A nanobody against a RelE/ParE family toxin from Aeromonas

This site on a type II toxin-antitoxin system RelE/ParE family toxin from Aeromonas posed a problem of mixed chemistry. A strand and neighbouring helices placed hydrophobic side chains among charged ones, so a binder had to cover the former while leaving the latter a partner or access to water. All structures were modelled, and every statement about binding is a prediction drawn from those models, not a measurement.

Target sequence: MSNLKIETANNQVVKCLRDLPEWVGQQFMVELESIASGHQPSMEIEHLTSVGKGVIELKINGRPAYRCVYTTKIEGKIVILHAFKKTKNGPDVHNCDVAKQRLKNL

Starting nanobody, numbered sequentially like the target: QVQLQESGGGLVQAGGSLRLSCAASERGQDLLLMGWFRQGPGKEREFAAAILTVSTITYYADSVKGRFTISRDNDKNTVYLQMNSLKPDDTAVYYCAASNSFTSPGSIFEKDFDYWGQGTQVTVSS

Predicted complex (target, then binder):
Amino acid sequence: MSNLKIETANNQVVKCLRDLPEWVGQQFMVELESIASGHQPSMEIEHLTSVGKGVIELKINGRPAYRCVYTTKIEGKIVILHAFKKTKNGPDVHNCDVAKQRLKNL
Amino acid sequence: QVQLQESGGGLVQAGGSLRLSCAASERGQDLLLMGWFRQGPGKEREFAAAILTVSTITYYADSVKGRFTISRDNDKNTVYLQMNSLKPDDTAVYYCAASNSFTSPGSIFEKDFDYWGQGTQVTVSS
């Protein structure tokens, strides 16, 4: 019955979210609140196993596309690790490394 | 080391308006949730309004809906509370509060906030 607590891994994650267009940040937060209430993600997702177990990427597709990375590693919580604009196709090593480093610091 | 500073309180006649401001410290401390609580004479501190700093999502106590509007500066780190149609019952010390976390919406509780300002007095005369 209790909803999960939503938090960011650090203050830089808040800045990452704020640097996105306002409608993007709003859509990610609405989605995370729904997930925190026990619903399955409605957005397209990817499991980022290379970053860590339980790390999930929410996707807003389009031109441009956007991503939000979170983890459920900590019981009772959703921890947002990163958010960014997708700049090119292919592997996003930099953004995965950012998320991985923040996961390690939890 | 987040520091919150309120301003804009004062004395106003019933039916009047006031705008409160809260500035957060500039040391790059971006907070996920910012809001306002108030404590009237002889009462417990109660939630008034909050805003997610990464979106336009806002939350209001039933007692202030339609009269108070919370907003934030596009440049960040400042939130405002526009208080219209003020009543004597709105007399209180208003506290700015902030947090890097929250439990899902519907209930915003004092315990969800980690950082607090010193408060600003609002007095509404009849």
């Amino acid at each position: 019955m209790s909803n999960l607590k939503i938090e960011t891994a650090n203050n830089q994650v808040v800045k990452c979210l704020r640097d996105l267009p306002e409608w993007v940040g709003q859509q990610f937060m609405v989605e995370l609140e729904s997930i925190a209430s026990g619903h399955q993600p409605s957005m397209e997702i990817e499991h980022l196993t290379s970053v860590g177990k339980g790390v999930i990427e929410l996707k807003i597709n389009g031109r441009p596309a956007y991503r939000c990375v979170y983890t459920t590693k900590i019981e009772g919580k959703i921890v947002i690790l990163h958010a960014f604009k997708k700049t090119k196709n292919g592997p996003d090593v930099h953004n995965c490394d950012v998320a991985k480093q923040r996961l390690k610091n939890l | 080391q987040v520091q919150l500073q309120e301003s804009g309180g004062g004395l106003v006649q019933a039916g009047g308006s006031l705008r409160l401001s809260c500035a957060a410290s500039e040391r790059g401390q971006d907070l996920l949730l910012m809001g306002w609580f108030r404590q009237g004479p002889g009462k417990e501190r109660e939630f008034a309004a909050a805003i997610l700093t990464v979106s336009t999502i806002t939350y209001y106590a039933d007692s202030v809906k339609g009269r108070f509007t919370i907003s934030r500066d596009n440049d960040k780190n400042t939130v405002y509370l526009q208080m219209n149609s003020l009543k004597p019952d709105d007399t209180a010390v208003y506290y700015c509060a902030a947090s890097n976390s929250f439990t899902s919406p519907g209930s915003i509780f004092e315990k969800d906030f980690d950082y607090w300002g010193q408060g600003t007095q609002v007095t509404v005369s009849s």

Initially, the binder's CDR1 lay against target V14 and R18, and CDR2 covered the helical surface around L17, Q26 and M29. In CDR3, F102 made a backbone hydrogen bond with target I6 and packed against I6, M29 and E33.

With D30N in place, the target was predicted to be engaged better than by the starting sequence. The CDR1 aspartate had formed a salt bridge with target R18, whereas the neutral amide settled against N11, V14 and K15. That ion pair was evidently dispensable, perhaps because an amide costs less to desolvate. This variant became the parent sequence.

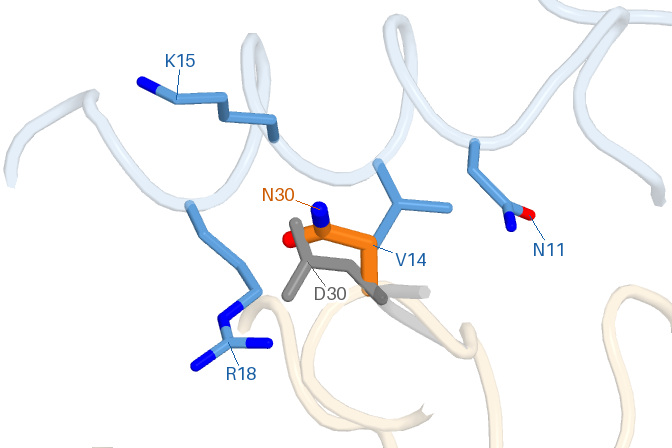
D30N near target N11, V14, K15 and R18, with the old side chain gray, the new one orange and target residues blue. Each close-up shows one of several predicted models, with close polar atoms joined by dashes; the discussion ignores those that don't recur across predictions.

Following Q29S/S55A/T103V, modelled binding improved on the parent sequence. Binder residue 29 gave up a backbone hydrogen bond to target R18, A55 packed against target M29 as well as Q26, and V103 reached target K5. Binder N30 also gained hydrogen bonding to target T8. Less polar side chains may have suited 55 and 103, but no mutation was isolated, and all were carried forward.

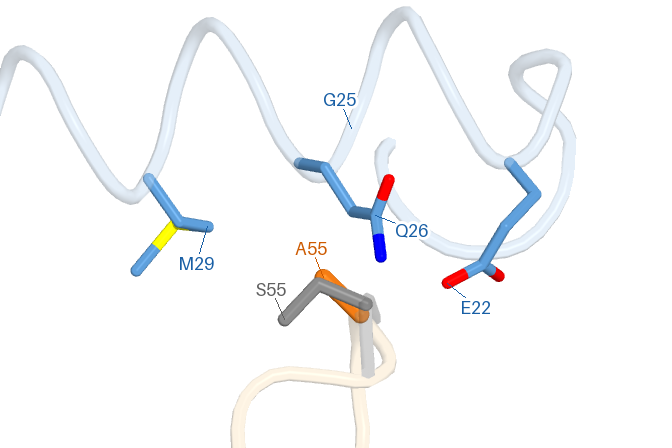
S55A with target E22, G25, Q26 and M29.

N30L/I57Q/Y59K made the nanobody bind far worse in prediction, and was discarded. Leucine could not reproduce the hydrogen bonds to target T8 and lay against V14, K15 and R18 instead. In CDR2, Q57 traded packing on target Q26 and M29 for hydrogen bonds to Q26 and E33. K59 lost the tyrosine's bond to E33, despite its complementary charge.

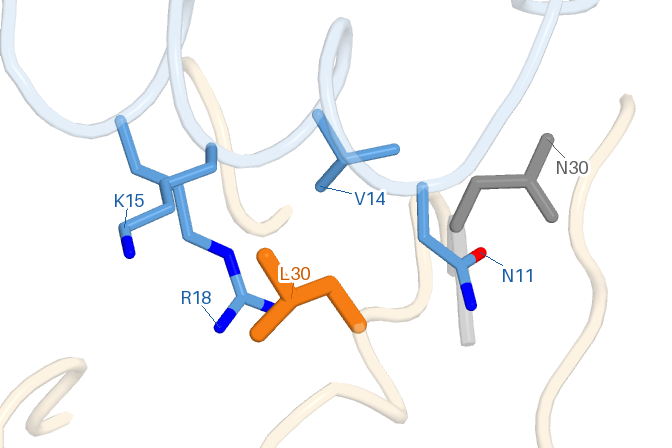
N30L near target N11, V14, K15 and R18, with the old binder laid onto the new pose.

With T56G, the computed association deteriorated, so threonine stayed. This CDR2 residue had hydrogen-bonded to target E22 and, through backbone contacts, to both E22 and Q26. Glycine only grazed them. Removing the hydroxyl and making the loop more flexible probably both contributed.

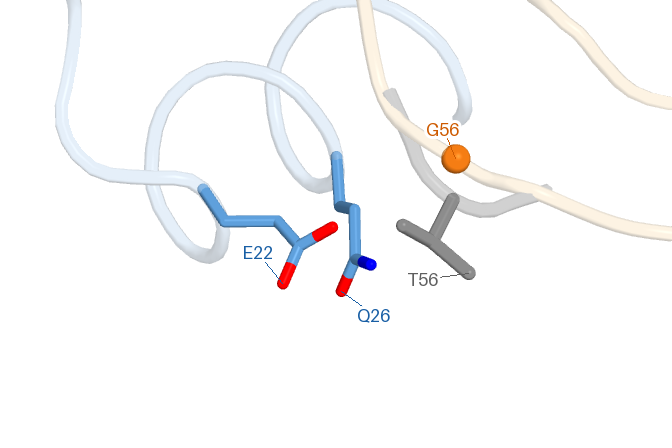
T56G with target E22 and Q26.

With G106R/I108H/D112E in place, the target was predicted to be engaged better, and this variant became the parent sequence. None of these CDR3 positions had held a steady contact. Now R106 hydrogen-bonded to target S2 and E112 formed a salt bridge with target K5, while H108 still had no partner. Longer side chains plausibly brought the edge of the site within reach, although their contributions were not separated.

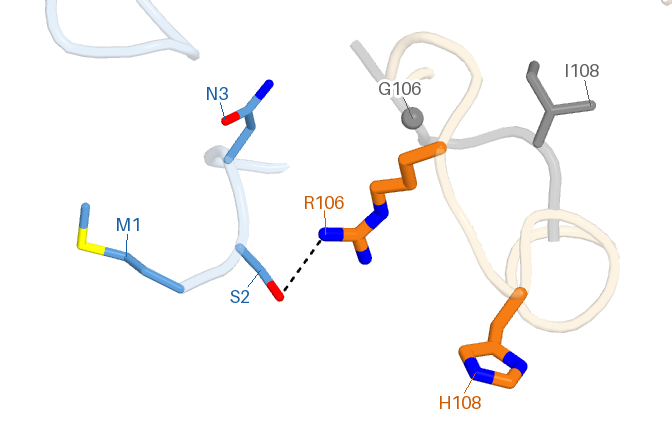
G106R and I108H beside target M1, S2 and N3.

Following T56L, the target was expected to be bound worse, and the mutation was dropped. Leucine packed against target E22 without the threonine's hydrogen bonds, and framework R72 lost its salt bridge to the same glutamate. Together with the glycine result, this suggested that the position needed hydrogen bonding more than bulk.

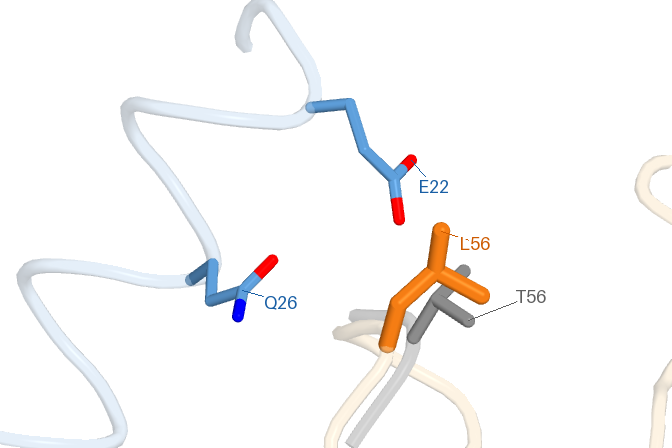
T56L with target E22 and Q26.

V54D made predicted binding far worse and was not kept. The CDR2 valine had nestled among target V14, L17, R18 and M29. Aspartate retained only L17 and R18, with no salt bridge to the arginine, and nearby binder T56 lost its bonds to target E22. The likely cost was an unpaired charge in a largely hydrophobic patch.

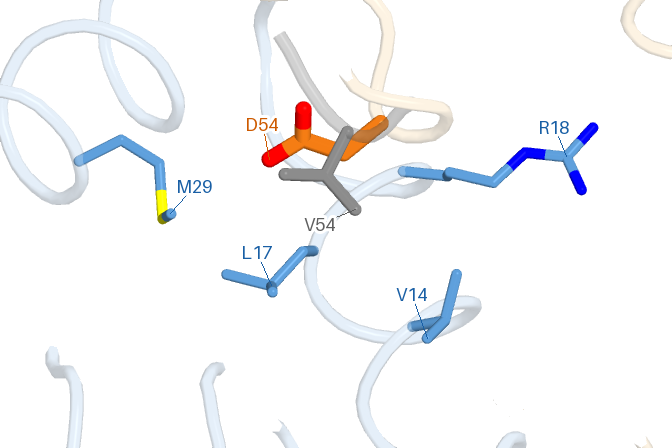
V54D among target V14, L17, R18 and M29.

With T53D/F102W/S104T, the modelled association deteriorated sharply, and the parent sequence stood. Binder D53 gained a salt bridge to target R18, and W102 kept the phenylalanine's contacts. However, T104 only packed against target E33 where serine had hydrogen-bonded. Binder Y59, R72 and N77 also lost their bonds to target E33, E22 and R18, respectively. The new ion pair apparently could not offset these losses.

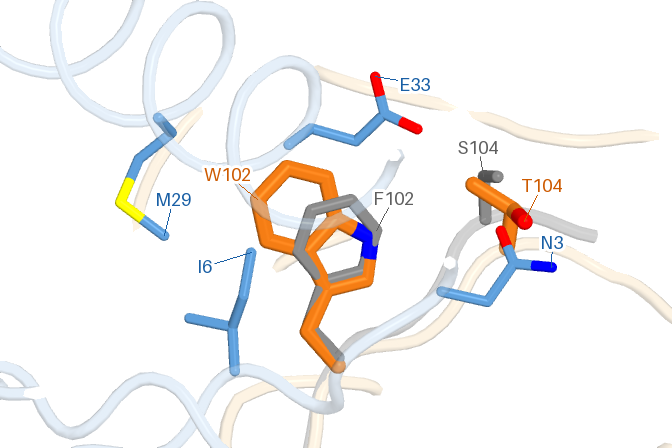
F102W and S104T with target N3, I6, M29 and E33.

With L52W/T56Y/R106N in place, the target was predicted to be engaged worse, so none was retained. Binder W52 reached target I6 in addition to M29, but Y56 kept only a backbone bond to target E22, and N106 did not hold target S2. The added aromatic surface seemed a poor exchange for the lost polar contacts.

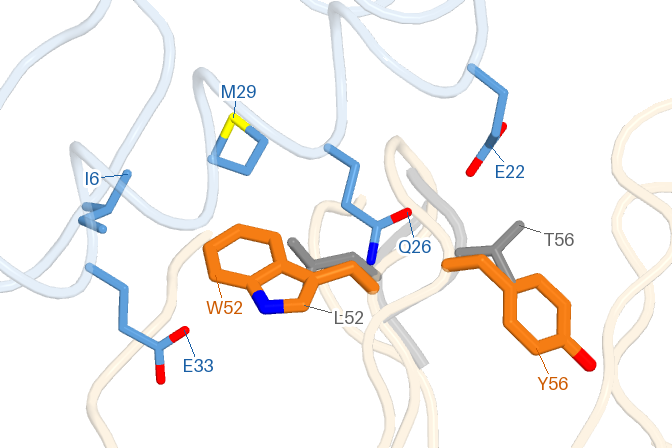
T56Y and L52W with target I6, E22, Q26, M29 and E33.

Following L52M/N100H/S104N, computed binding fell below that of the parent sequence, which was kept. Binder M52 packed on target M29 as leucine had, and H100 remained as marginal as asparagine. The clearest local change was at 104, where the hydrogen bond to target E33 disappeared. Binder N77 and S101 also lost bonds to target R18 and E7.

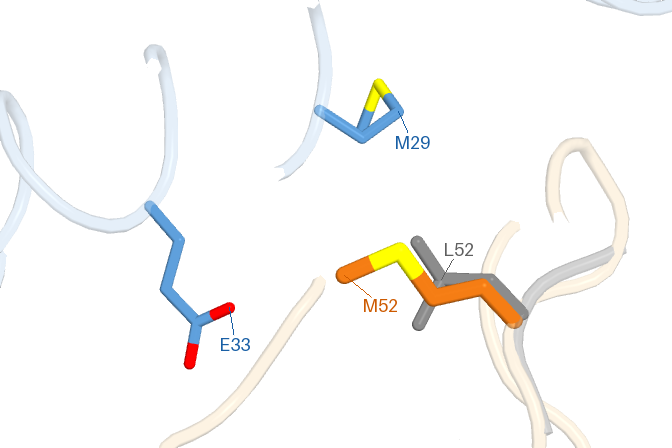
L52M with target M29 and E33.

S29H made the nanobody bind worse in the model and was set aside. The CDR1 serine had only brushed target N11, and histidine brushed N11 and V14, while binder N30 gained a bond to the N11 backbone. These contacts did not explain the decline.

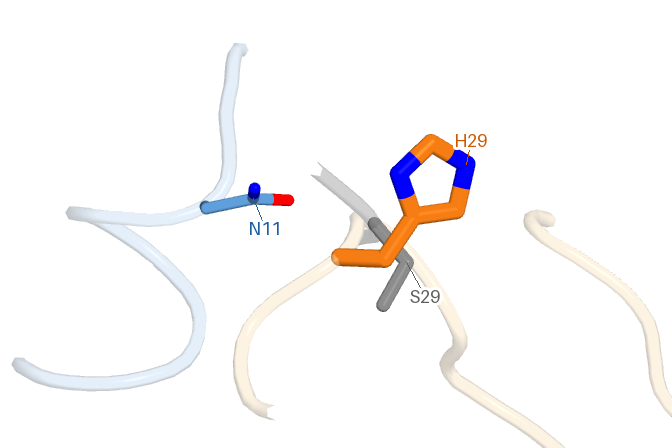
S29H beside target N11.

With L31F, the predicted association deteriorated greatly, and leucine remained. Neither side chain made more than glancing contact with the target. Yet binder N30 lost its packing on target N10, and binder T56 and R72 lost bonds to target E22. The ring may have acted indirectly, by disturbing how the loops sat together.

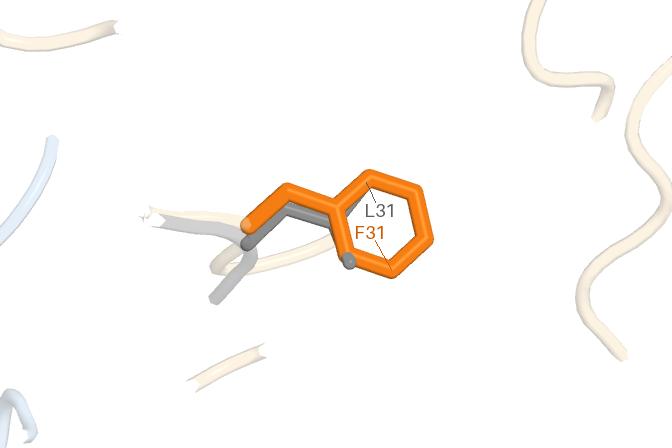
L31F, with no target residue close enough to be drawn.

With L32S/Y59H/S104G in place, modelled engagement was far worse, and the variant was discarded. Binder L32 had covered target I6, E7 and T8 along the strand, whereas serine scarcely reached T8. H59 and G104 both gave up hydrogen bonds to target E33. Packing and polar pairing were lost together, so their costs could not be apportioned.

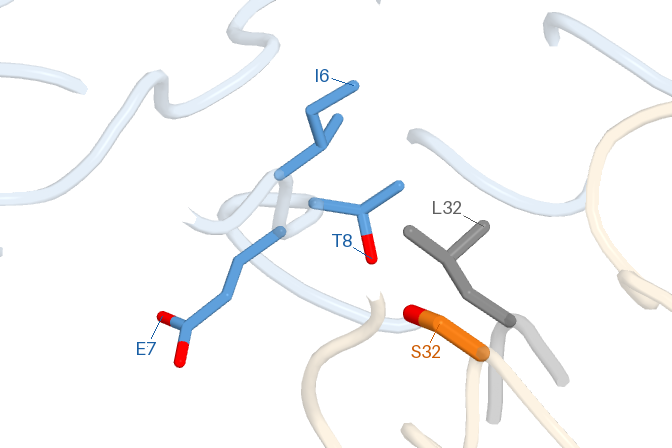
L32S beside target I6, E7 and T8.

Following N30D/L52N/S101Y, the target was expected to be bound worse, leaving the parent sequence unchanged. Restoring aspartate at binder position 30 removed the hydrogen bonds to target T8, consistent with the earlier preference for an amide. N52 largely withdrew from target M29, and Y101 exchanged a hydrogen bond to target E7 for one to K5.

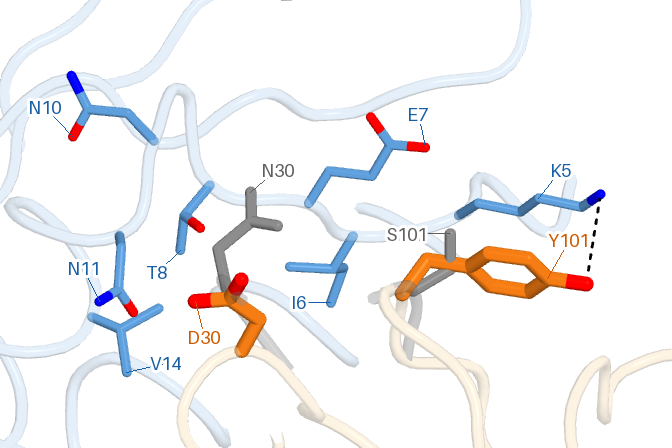
S101Y and N30D with target K5, I6, E7, T8, N10, N11 and V14.

T56Y/F102K/V103Q made predicted binding far worse and was not adopted. Binder K102 kept the backbone bond to target I6 and paired with E33, but lost the ring's packing on I6 and M29, probably leaving that hydrophobic surface poorly covered. Y56 lost the threonine's hydrogen bonds, while Q103 gained packing on target K5.

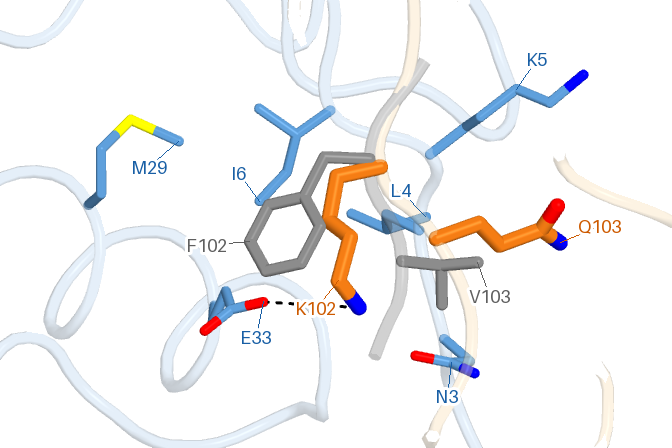
F102K and V103Q with target N3, L4, K5, I6, M29 and E33.

With L31M/T53L/E112W, the computed association deteriorated, and the parent sequence again stood. Binder W112 packed against target K5 but could not replace the glutamate's charge pairing. L53 lost the backbone bond to target R18, and M31 had no steady contact. Any of these changes could have contributed.

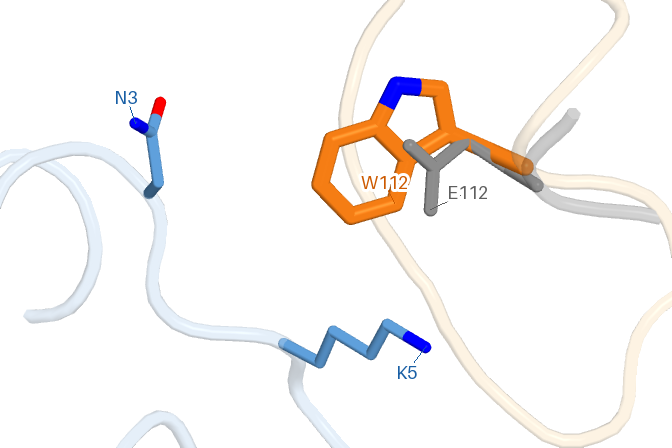
E112W with target N3 and K5.

The best design therefore carried Q29S/D30N/S55A/T103V/G106R/I108H/D112E. It was predicted to bind far better than the starting nanobody, with a confidently modelled interface.

Final sequence: QVQLQESGGGLVQAGGSLRLSCAASERGSNLLLMGWFRQGPGKEREFAAAILTVATITYYADSVKGRFTISRDNDKNTVYLQMNSLKPDDTAVYYCAASNSFVSPRSHFEKEFDYWGQGTQVTVSS

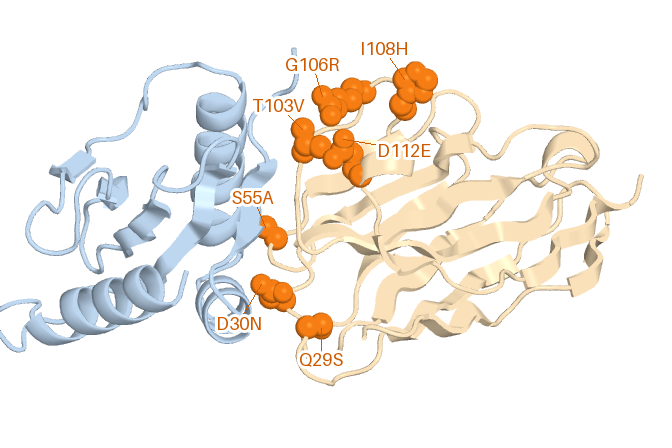
The final complex, with the target pale blue, the binder pale orange and side chains that differ from the start as orange spheres.

Overall, the predictions favored a hydrophobic centre bordered by well-placed polar groups. On the binder, that meant valine at 54 against target V14, L17 and M29, phenylalanine at 102 over I6 and M29, and aliphatic residues at 32, 52 and 57. Around these, they favored an amide at 30 for target T8, threonine at 56 for E22 and Q26, hydroxyls at 59 and 104 for E33, and long charged side chains at 106 and 112 for S2 and K5. Single mutations supported the choices at 30, 54 and 56, whereas the rest relied on combined changes.

The predictions disfavored charge in the hydrophobic centre, loss of the hydrogen bonds at 56, and larger rings at 29 and 31, even though those positions hardly met the target. New salt bridges did not rescue variants that gave up established packing or hydrogen bonds.